Tuning a nanobody against a Bacteroides STAS-like protein

Our target is a STAS-like domain-containing protein from Bacteroides, possibly just one domain of it: MYMIKLYDVMSGRDFPDAGRHLHDLMVDNANSDKIIINLDGVSLLPSMFLNVSIGRFIDRYGVEYLKRKISFINITKSQAERMKEYIDRYSN

Our starting nanobody, numbered sequentially like the target: EVQLVESGGGLVQTGDSLRLSCAASGSLVGLDFMAWFRQAPGKQRELVARVNGDGSTEYADFAKVRFTISRDTAKQTVYLQMSSLRPEDTAVYYCAVEIWQVLYWGQGTQVTVSS

A model of the two together, with the target as the first chain:
């Protein structure tokens, strides 16, 4: 498995740049059995970030692939509900 | 909140079999999968096997022949049957459960395979 500390992805970057960086990390490590996104220290997940990261990954690989490959840890209930709602917009 | 209780680890000899168990407490509504991962010293944690919410299973290449994952839905328990154990199987084995893309880990159980 491969761990991504989202706080480090966000640090020193605006949201579009952070989103591109997260997307690139996910693609570069897609041959791992699991990619784990650690949200510790992160409060905001704006659409401009999610669209360029999670949304772009779904566009490339599909939503079922994302659900199997990507997991979240240290995520609050409200963040998890927001992420679930975001991802569900791509589901059939 | 889901809590995971692992058991069944220990010290065994090459060629032995061992069965790991992991009981999940709490609601599994929205279950994506139940799984076993392992981490040998100095290595990344790696998937061993998983059973998806629909009952389908997936195995790492090293596990396909010698290991079997199964689930008792009524007990909310996932098992890993390990056969023909070898020293390279020595690792901490972690139970994992994913619900709505959120991953929960057990504390791990040590499996040590001696010559």
């Amino acid at each position: 498995m491969y761990m991504i500390k989202l706080y480090d992805v966000m640090s020193g970057r605006d949201f579009p740049d952070a989103g591109r960086h997260l997307h690139d990390l996910m693609v570069d490590n897609a041959n791992s059995d699991k990619i784990i996104i650690n949200l510790d220290g992160v409060s905001l997940l704006p659409s401009m970030f999610l669209n360029v990261s999670i949304g772009r990954f779904i566009d490339r690989y599909g939503v079922e692939y994302l659900k199997r490959k990507i997991s979240f840890i240290n995520i609050t209930k409200s963040q998890a509900e927001r992420m679930k709602e975001y991802i569900d917009r791509y589901s059939n | 909140e889901v809590q995971l209780v692992e058991s069944g680890g220990g010290l065994v000899q090459t060629g032995d079999s061992l069965r790991l168990s992991c009981a999940a407490s709490g609601s599994l509504v929205g279950l994506d999968f139940m799984a076993w991962f392992r981490q040998a010293p100095g290595k990344q944690r790696e998937l061993v096997a998983r059973v998806n919410g629909d009952g389908s299973t997936e195995y790492a290449d090293f596990a396909k022949v010698r290991f079997t994952i199964s689930r008792d839905t009524a007990k909310q328990t996932v098992y890993l049957q390990m056969s023909s154990l070898r020293p390279e199987d020595t690792a901490v084995y972690y139970c994992a459960v994913e619900i709505w893309q959120v991953l929960y880990w057990g504390q791990g159980t040590q499996v040590t395979v001696s010559s």

Every structure and effect we discuss is computed, and none has been confirmed by experiment.

1. Our first candidate combines F33L, R50G and L103F, and against the target it is predicted to perform worse than the template, our best design so far. In the template, binder F33 rests against target K34, with binder R50 close to that same positive charge. L103, in CDR3, lies against target I36, S71 and I73 and forms a backbone hydrogen bond with F72. The candidate has no reliable pose, so we cannot tell which swap hurts.

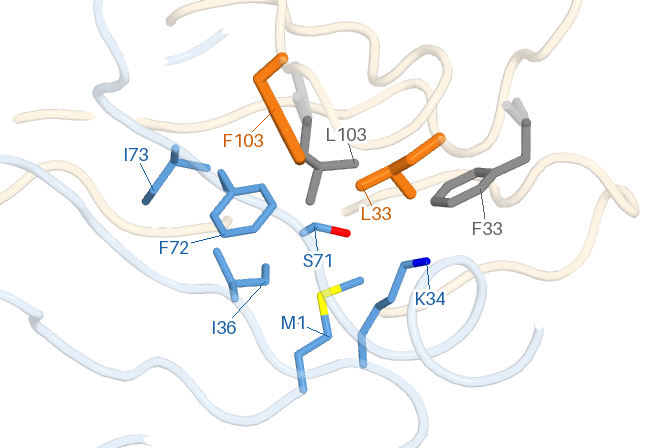
L103F and F33L near target K34, I36, S71 and I73, with old side chains gray, new ones orange and target residues blue. Each close-up shows one of several predicted models, with close polar atoms joined by dashes; a bond that most other predictions lack is treated as absent in the text.

2. Next come F33H, E98Q and V102A, and the predicted interaction benefits. In CDR3, Q98 trades the glutamate's salt bridge to target K34 for a hydrogen bond, keeps the bond to S71 and adds one to the K67 backbone. An amide can donate to a backbone carbonyl, which a carboxylate cannot. Binder H33 and A102 make only light contact, while Q101 now reaches target I87. No swap gets sole credit, and all three enter the template.

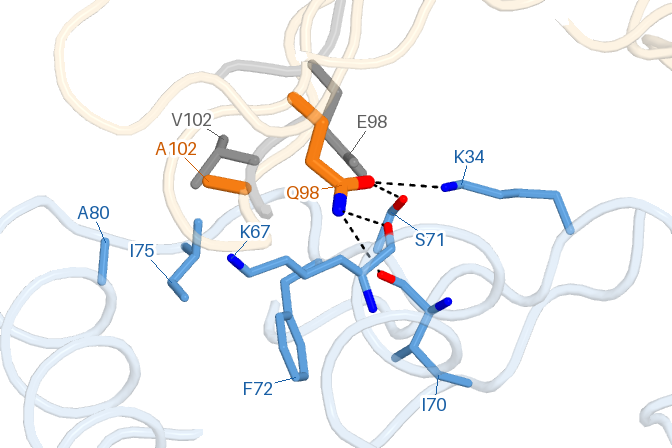
E98Q and V102A beside target K34, K67, S71, F72 and I75.

3. Introduced together into CDR3, Q98Y, W100Y and Q101V are a large setback for predicted binding. They replace Q98's hydrogen bonds, the tryptophan lying against target K84, and the glutamine nestled among target L66, K67, F72 and I87. Valine may be too short for that hollow, but with no trustworthy pose this is conjecture.

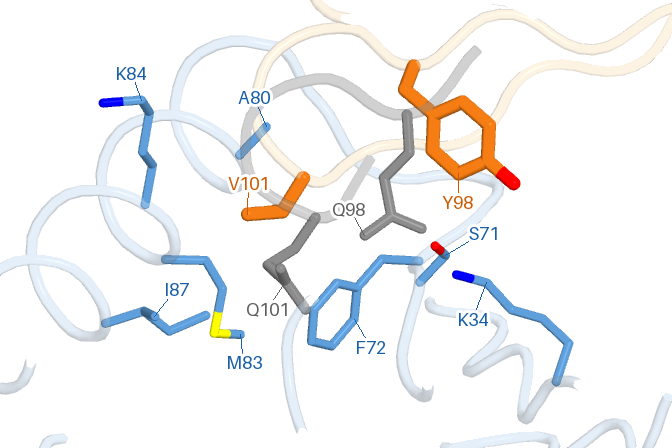
Q101V and Q98Y with target K34, S71, F72 and I87.

4. With R50W, Q101M and L103Q, the candidate is expected to perform on a par with the template. W50, in CDR2, leans on target R68 where arginine bonded to its backbone. M101 fills the same hollow as glutamine without the side-chain hydrogen bonds, and binder Q103 gains one to target S71. Both keep their backbone bonds to F72. These positions seem to have some latitude, although gains and losses could be cancelling. We keep the template.

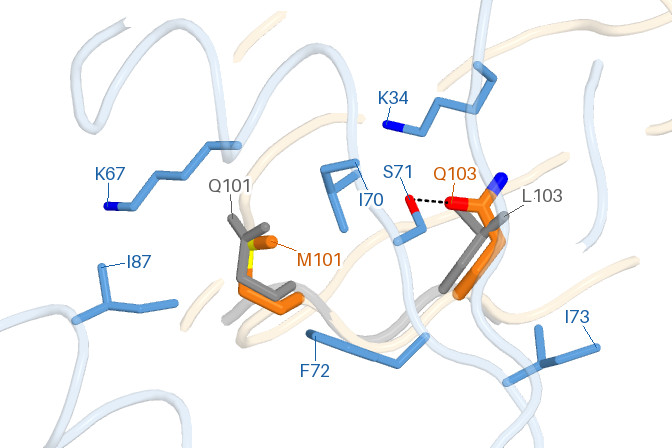
Q101M and L103Q against target K67, S71, F72, I73 and I87.

5. Now we make a single swap in CDR1, D32S, and the modelled interaction suffers badly. The aspartate sits against target K67, and with serine the nanobody finds no dependable pose. We see no salt bridge here, but the negative charge may suit this lysine-bearing surface, or the aspartate may help shape its own loop.

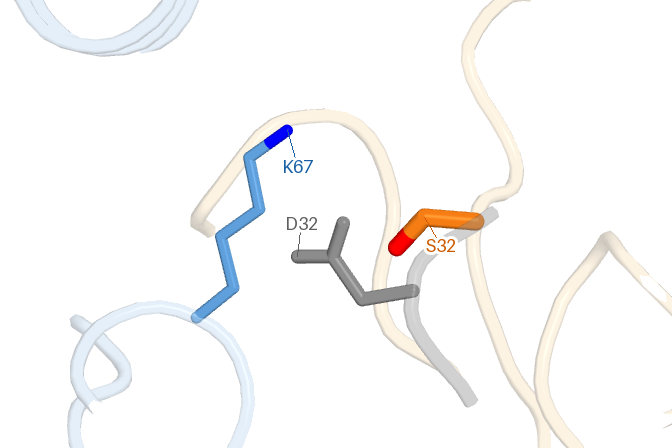
D32S next to target K67.

6. Introduced into CDR2, E58D is an improvement for predicted binding. The glutamate forms a salt bridge with target R68, whereas the shorter aspartate only grazes it. Elsewhere, binder W105 picks up target M1. These contacts do not really explain the gain, but they do show that this particular salt bridge is dispensable. D58 joins the template.

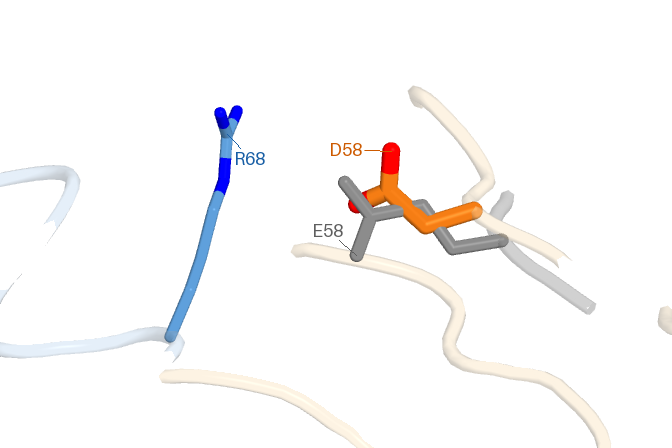
E58D next to target R68.

7. H33F restores the original CDR1 residue, and this form is predicted to perform far worse than the template. Histidine brushes target K34, K67 and R68. Phenylalanine settles against K34 alone, and the neighbouring binder D32 loses its contact with K67. We can infer that the smaller, polar ring lets this loop sit better, so even a lightly touching residue can matter.

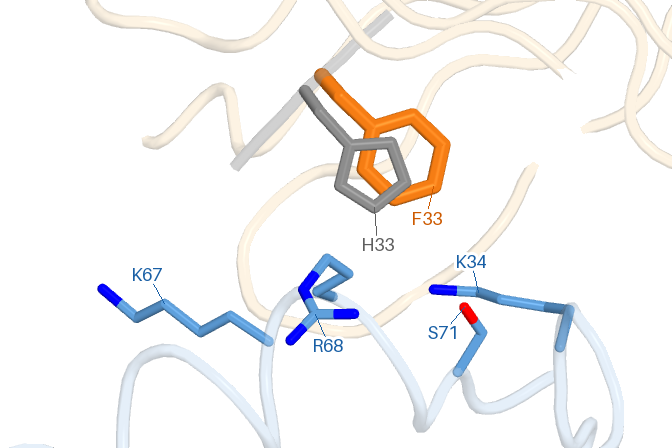
H33F among target K34, K67, R68 and S71.

8. With R50G, S56V and Q98H, the computed interaction suffers heavily. Glycine removes the side chain that bonds to the backbone of target R68, and histidine replaces the amide linking target K34, K67 and S71. Binder S56 has no stable contact to lose. The first two swaps look the likelier culprits, but the pose is too uncertain to say.

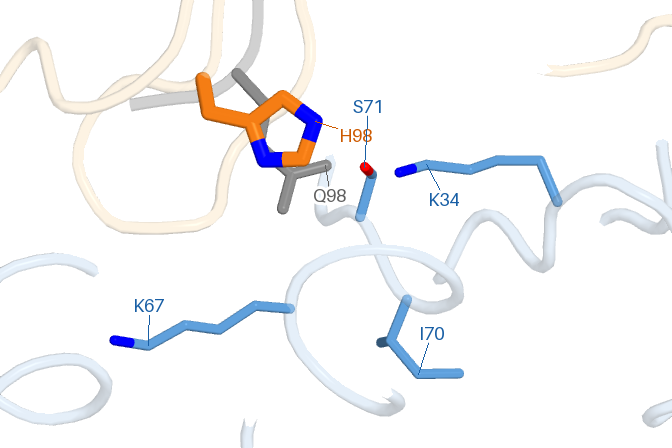
Q98H with target K34, K67, I70 and S71.

9. Taken together, V29I, D58Y and Q101L improve predicted binding. Binder L101 gives up glutamine's hydrogen bond to the target I70 backbone but keeps its place among L66, K67, F72 and I87, largely greasy surroundings that should suit leucine. Y58 meets target D33 instead of R68, and binder position 29 makes no lasting contact either way. Other contacts shift too: binder F37 replaces R45 at target M1, and N52 meets R68 as R50 loses its bond there. We cannot divide the credit, and carry all three forward.

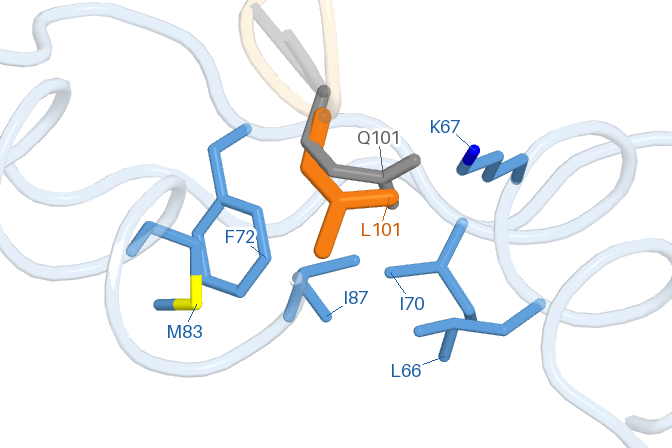
Q101L among target L66, K67, F72 and I87.

10. The D32W, R50D and W100D form is expected to perform far worse than the template. It puts a bulky ring where aspartate meets target K67, reverses a charge near target D33 and R68, and strips away the tryptophan at target K84. An acid facing a lysine sounds attractive, but it cannot offer the broad surface of an indole. No credible pose emerges to separate these effects.

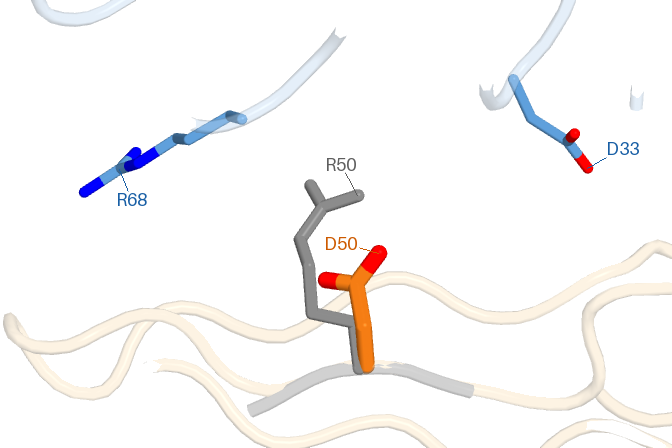
R50D near target D33 and R68, with the variant laid onto the earlier design's pose.

11. Here we try D32E, R50E and N52D, and the predicted interaction suffers. Binder E32 still touches target K67, and E50 even gains a salt bridge to K34. But D52 loses the asparagine's contact with target R68, and binder D54 loses its salt bridge to that arginine. Disturbing the hold on R68 may cost more than the new ion pair repays.

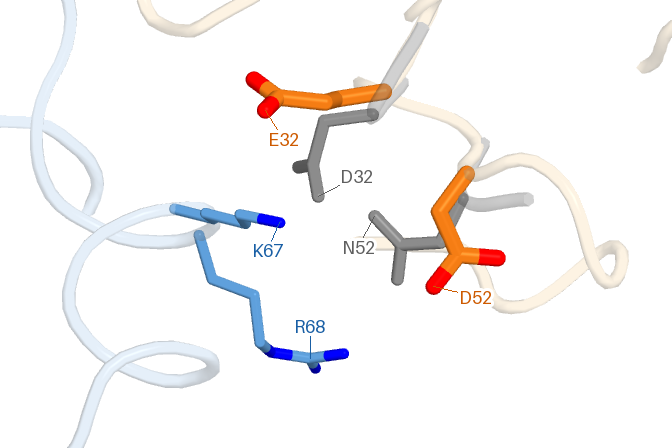
D32E and N52D near target K67 and R68.

12. Introduced alone, L101Y is an improvement for modelled binding. Tyrosine keeps the contacts with target K67, F72 and I87 and the backbone bond to F72, while exchanging L66 for K84. Its ring plausibly suits a hollow lined by hydrophobic residues and long lysine side chains. Nearby, binder D32 is no longer close to the like charge of target E64, although H33 loses a hydrogen bond to K34. The template now carries Y101.

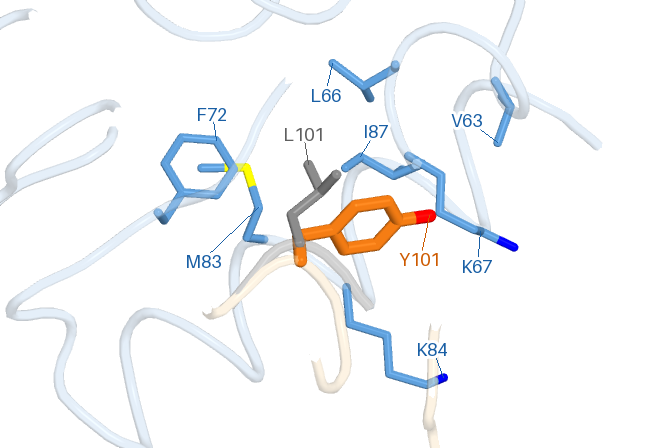
L101Y among target L66, K67, F72, K84 and I87.

13. With D32Q, W100D and Y101N, the candidate is predicted to perform far worse than the template. It removes the charge beside target K67 and replaces both aromatic rings at target K84 with short polar groups. Losing so much buried surface is a reasonable explanation, though we have no reliable pose to check it against.

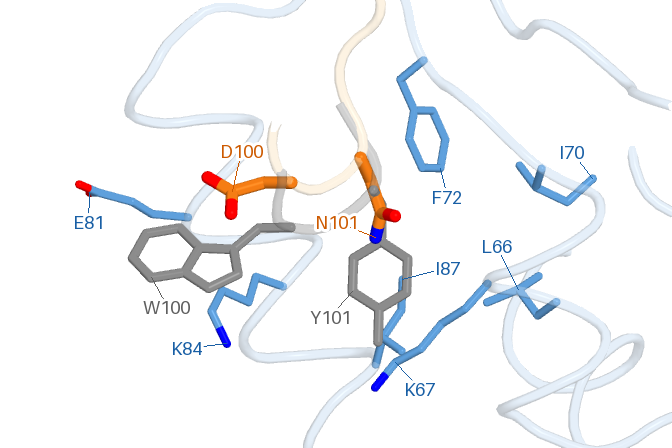
Y101N and W100D with target K67, F72, K84 and I87.

14. With just N52I, in CDR2, the computed interaction suffers severely. Isoleucine still touches target R68, as asparagine does, and binder W105 gains a contact with I73. Yet the salt bridge from binder D54 to R68 disappears, just as it does in the candidate containing N52D. This suggests that asparagine helps arrange the loop so that D54 can reach the arginine.

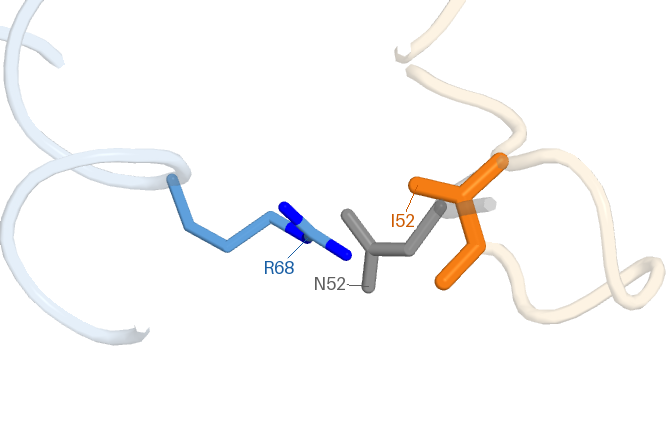
N52I next to target R68.

15. Combined, N52L, Y58D and Q98H are a major setback for predicted binding. They replace the asparagine at target R68, the tyrosine now hydrogen-bonded to target D33, and the glutamine bonded to target S71 and the K67 backbone. The pose is unreliable. Aspartate at 58 serves well in an earlier template, so suspicion falls more on the other two swaps.

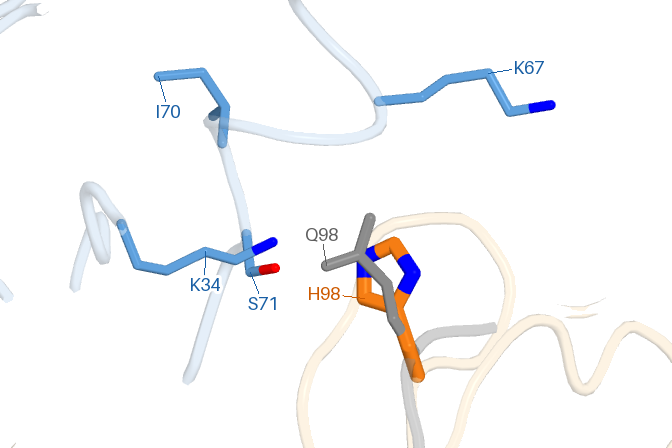
Q98H beside target K34, K67, I70 and S71.

16. The Q98S, W100Q and L103H form is expected to perform far worse than the template. Serine is probably too short to reproduce Q98's hydrogen bonds, glutamine lacks the ring that covers target K84, and histidine replaces the leucine lying across target S71 and I73. With no convincing pose, we cannot blame any one of them.

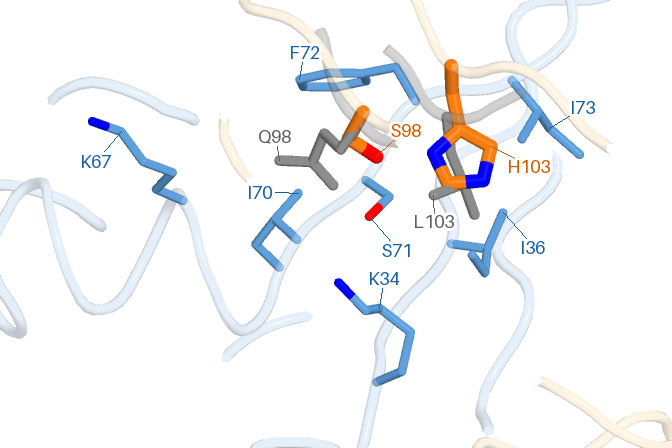
L103H and Q98S near target K67, S71, F72 and I73, with the variant laid onto the earlier design's pose.

Our best design is therefore candidate 12, carrying V29I, F33H, E58Y, E98Q, Q101Y and V102A. Its modelled interface is confident, and it is predicted to bind far better than the start: EVQLVESGGGLVQTGDSLRLSCAASGSLIGLDHMAWFRQAPGKQRELVARVNGDGSTYYADFAKVRFTISRDTAKQTVYLQMSSLRPEDTAVYYCAVQIWYALYWGQGTQVTVSS

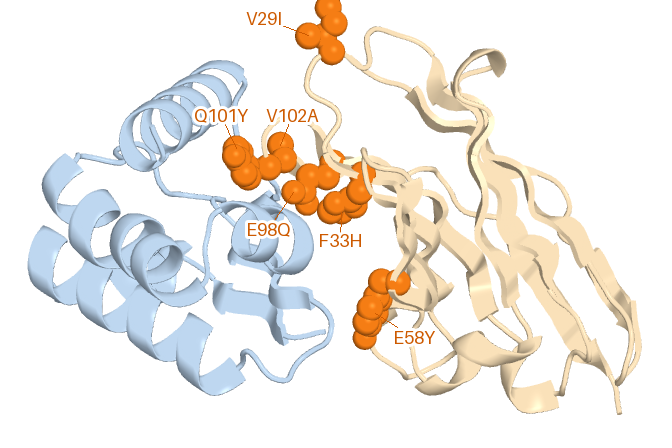
The whole final complex, with the target pale blue, the binder pale orange and side chains that differ from the start as orange spheres.

So what does this target want? The predictions favor a CDR3 that lies along the target strand containing F72, with backbone hydrogen bonds from binder positions 101 and 103. Position 101 takes a long or large side chain, and tyrosine beats leucine directly. Glutamine at 98 bonds to target S71 and the K67 backbone, tryptophan at 100 covers K84, and leucine at 103 lies against I73. Every candidate giving up Q98 or W100 fares much worse, though always alongside other swaps.

Around this core, the predictions favor small polar residues in the other loops: D32 against target K67, histidine rather than phenylalanine at binder position 33, and N52 with D54 at target R68. Binder Y58 adds a hydrogen bond to target D33, and framework F37 rests against M1 and K34.

They argue against serine at binder position 32, isoleucine at 52 and, less directly, short side chains at 100 and 101. Nor do they reward simply pairing each target lysine or arginine with an acid: two improved candidates give up a salt bridge, and one that gains a salt bridge while losing another falls behind.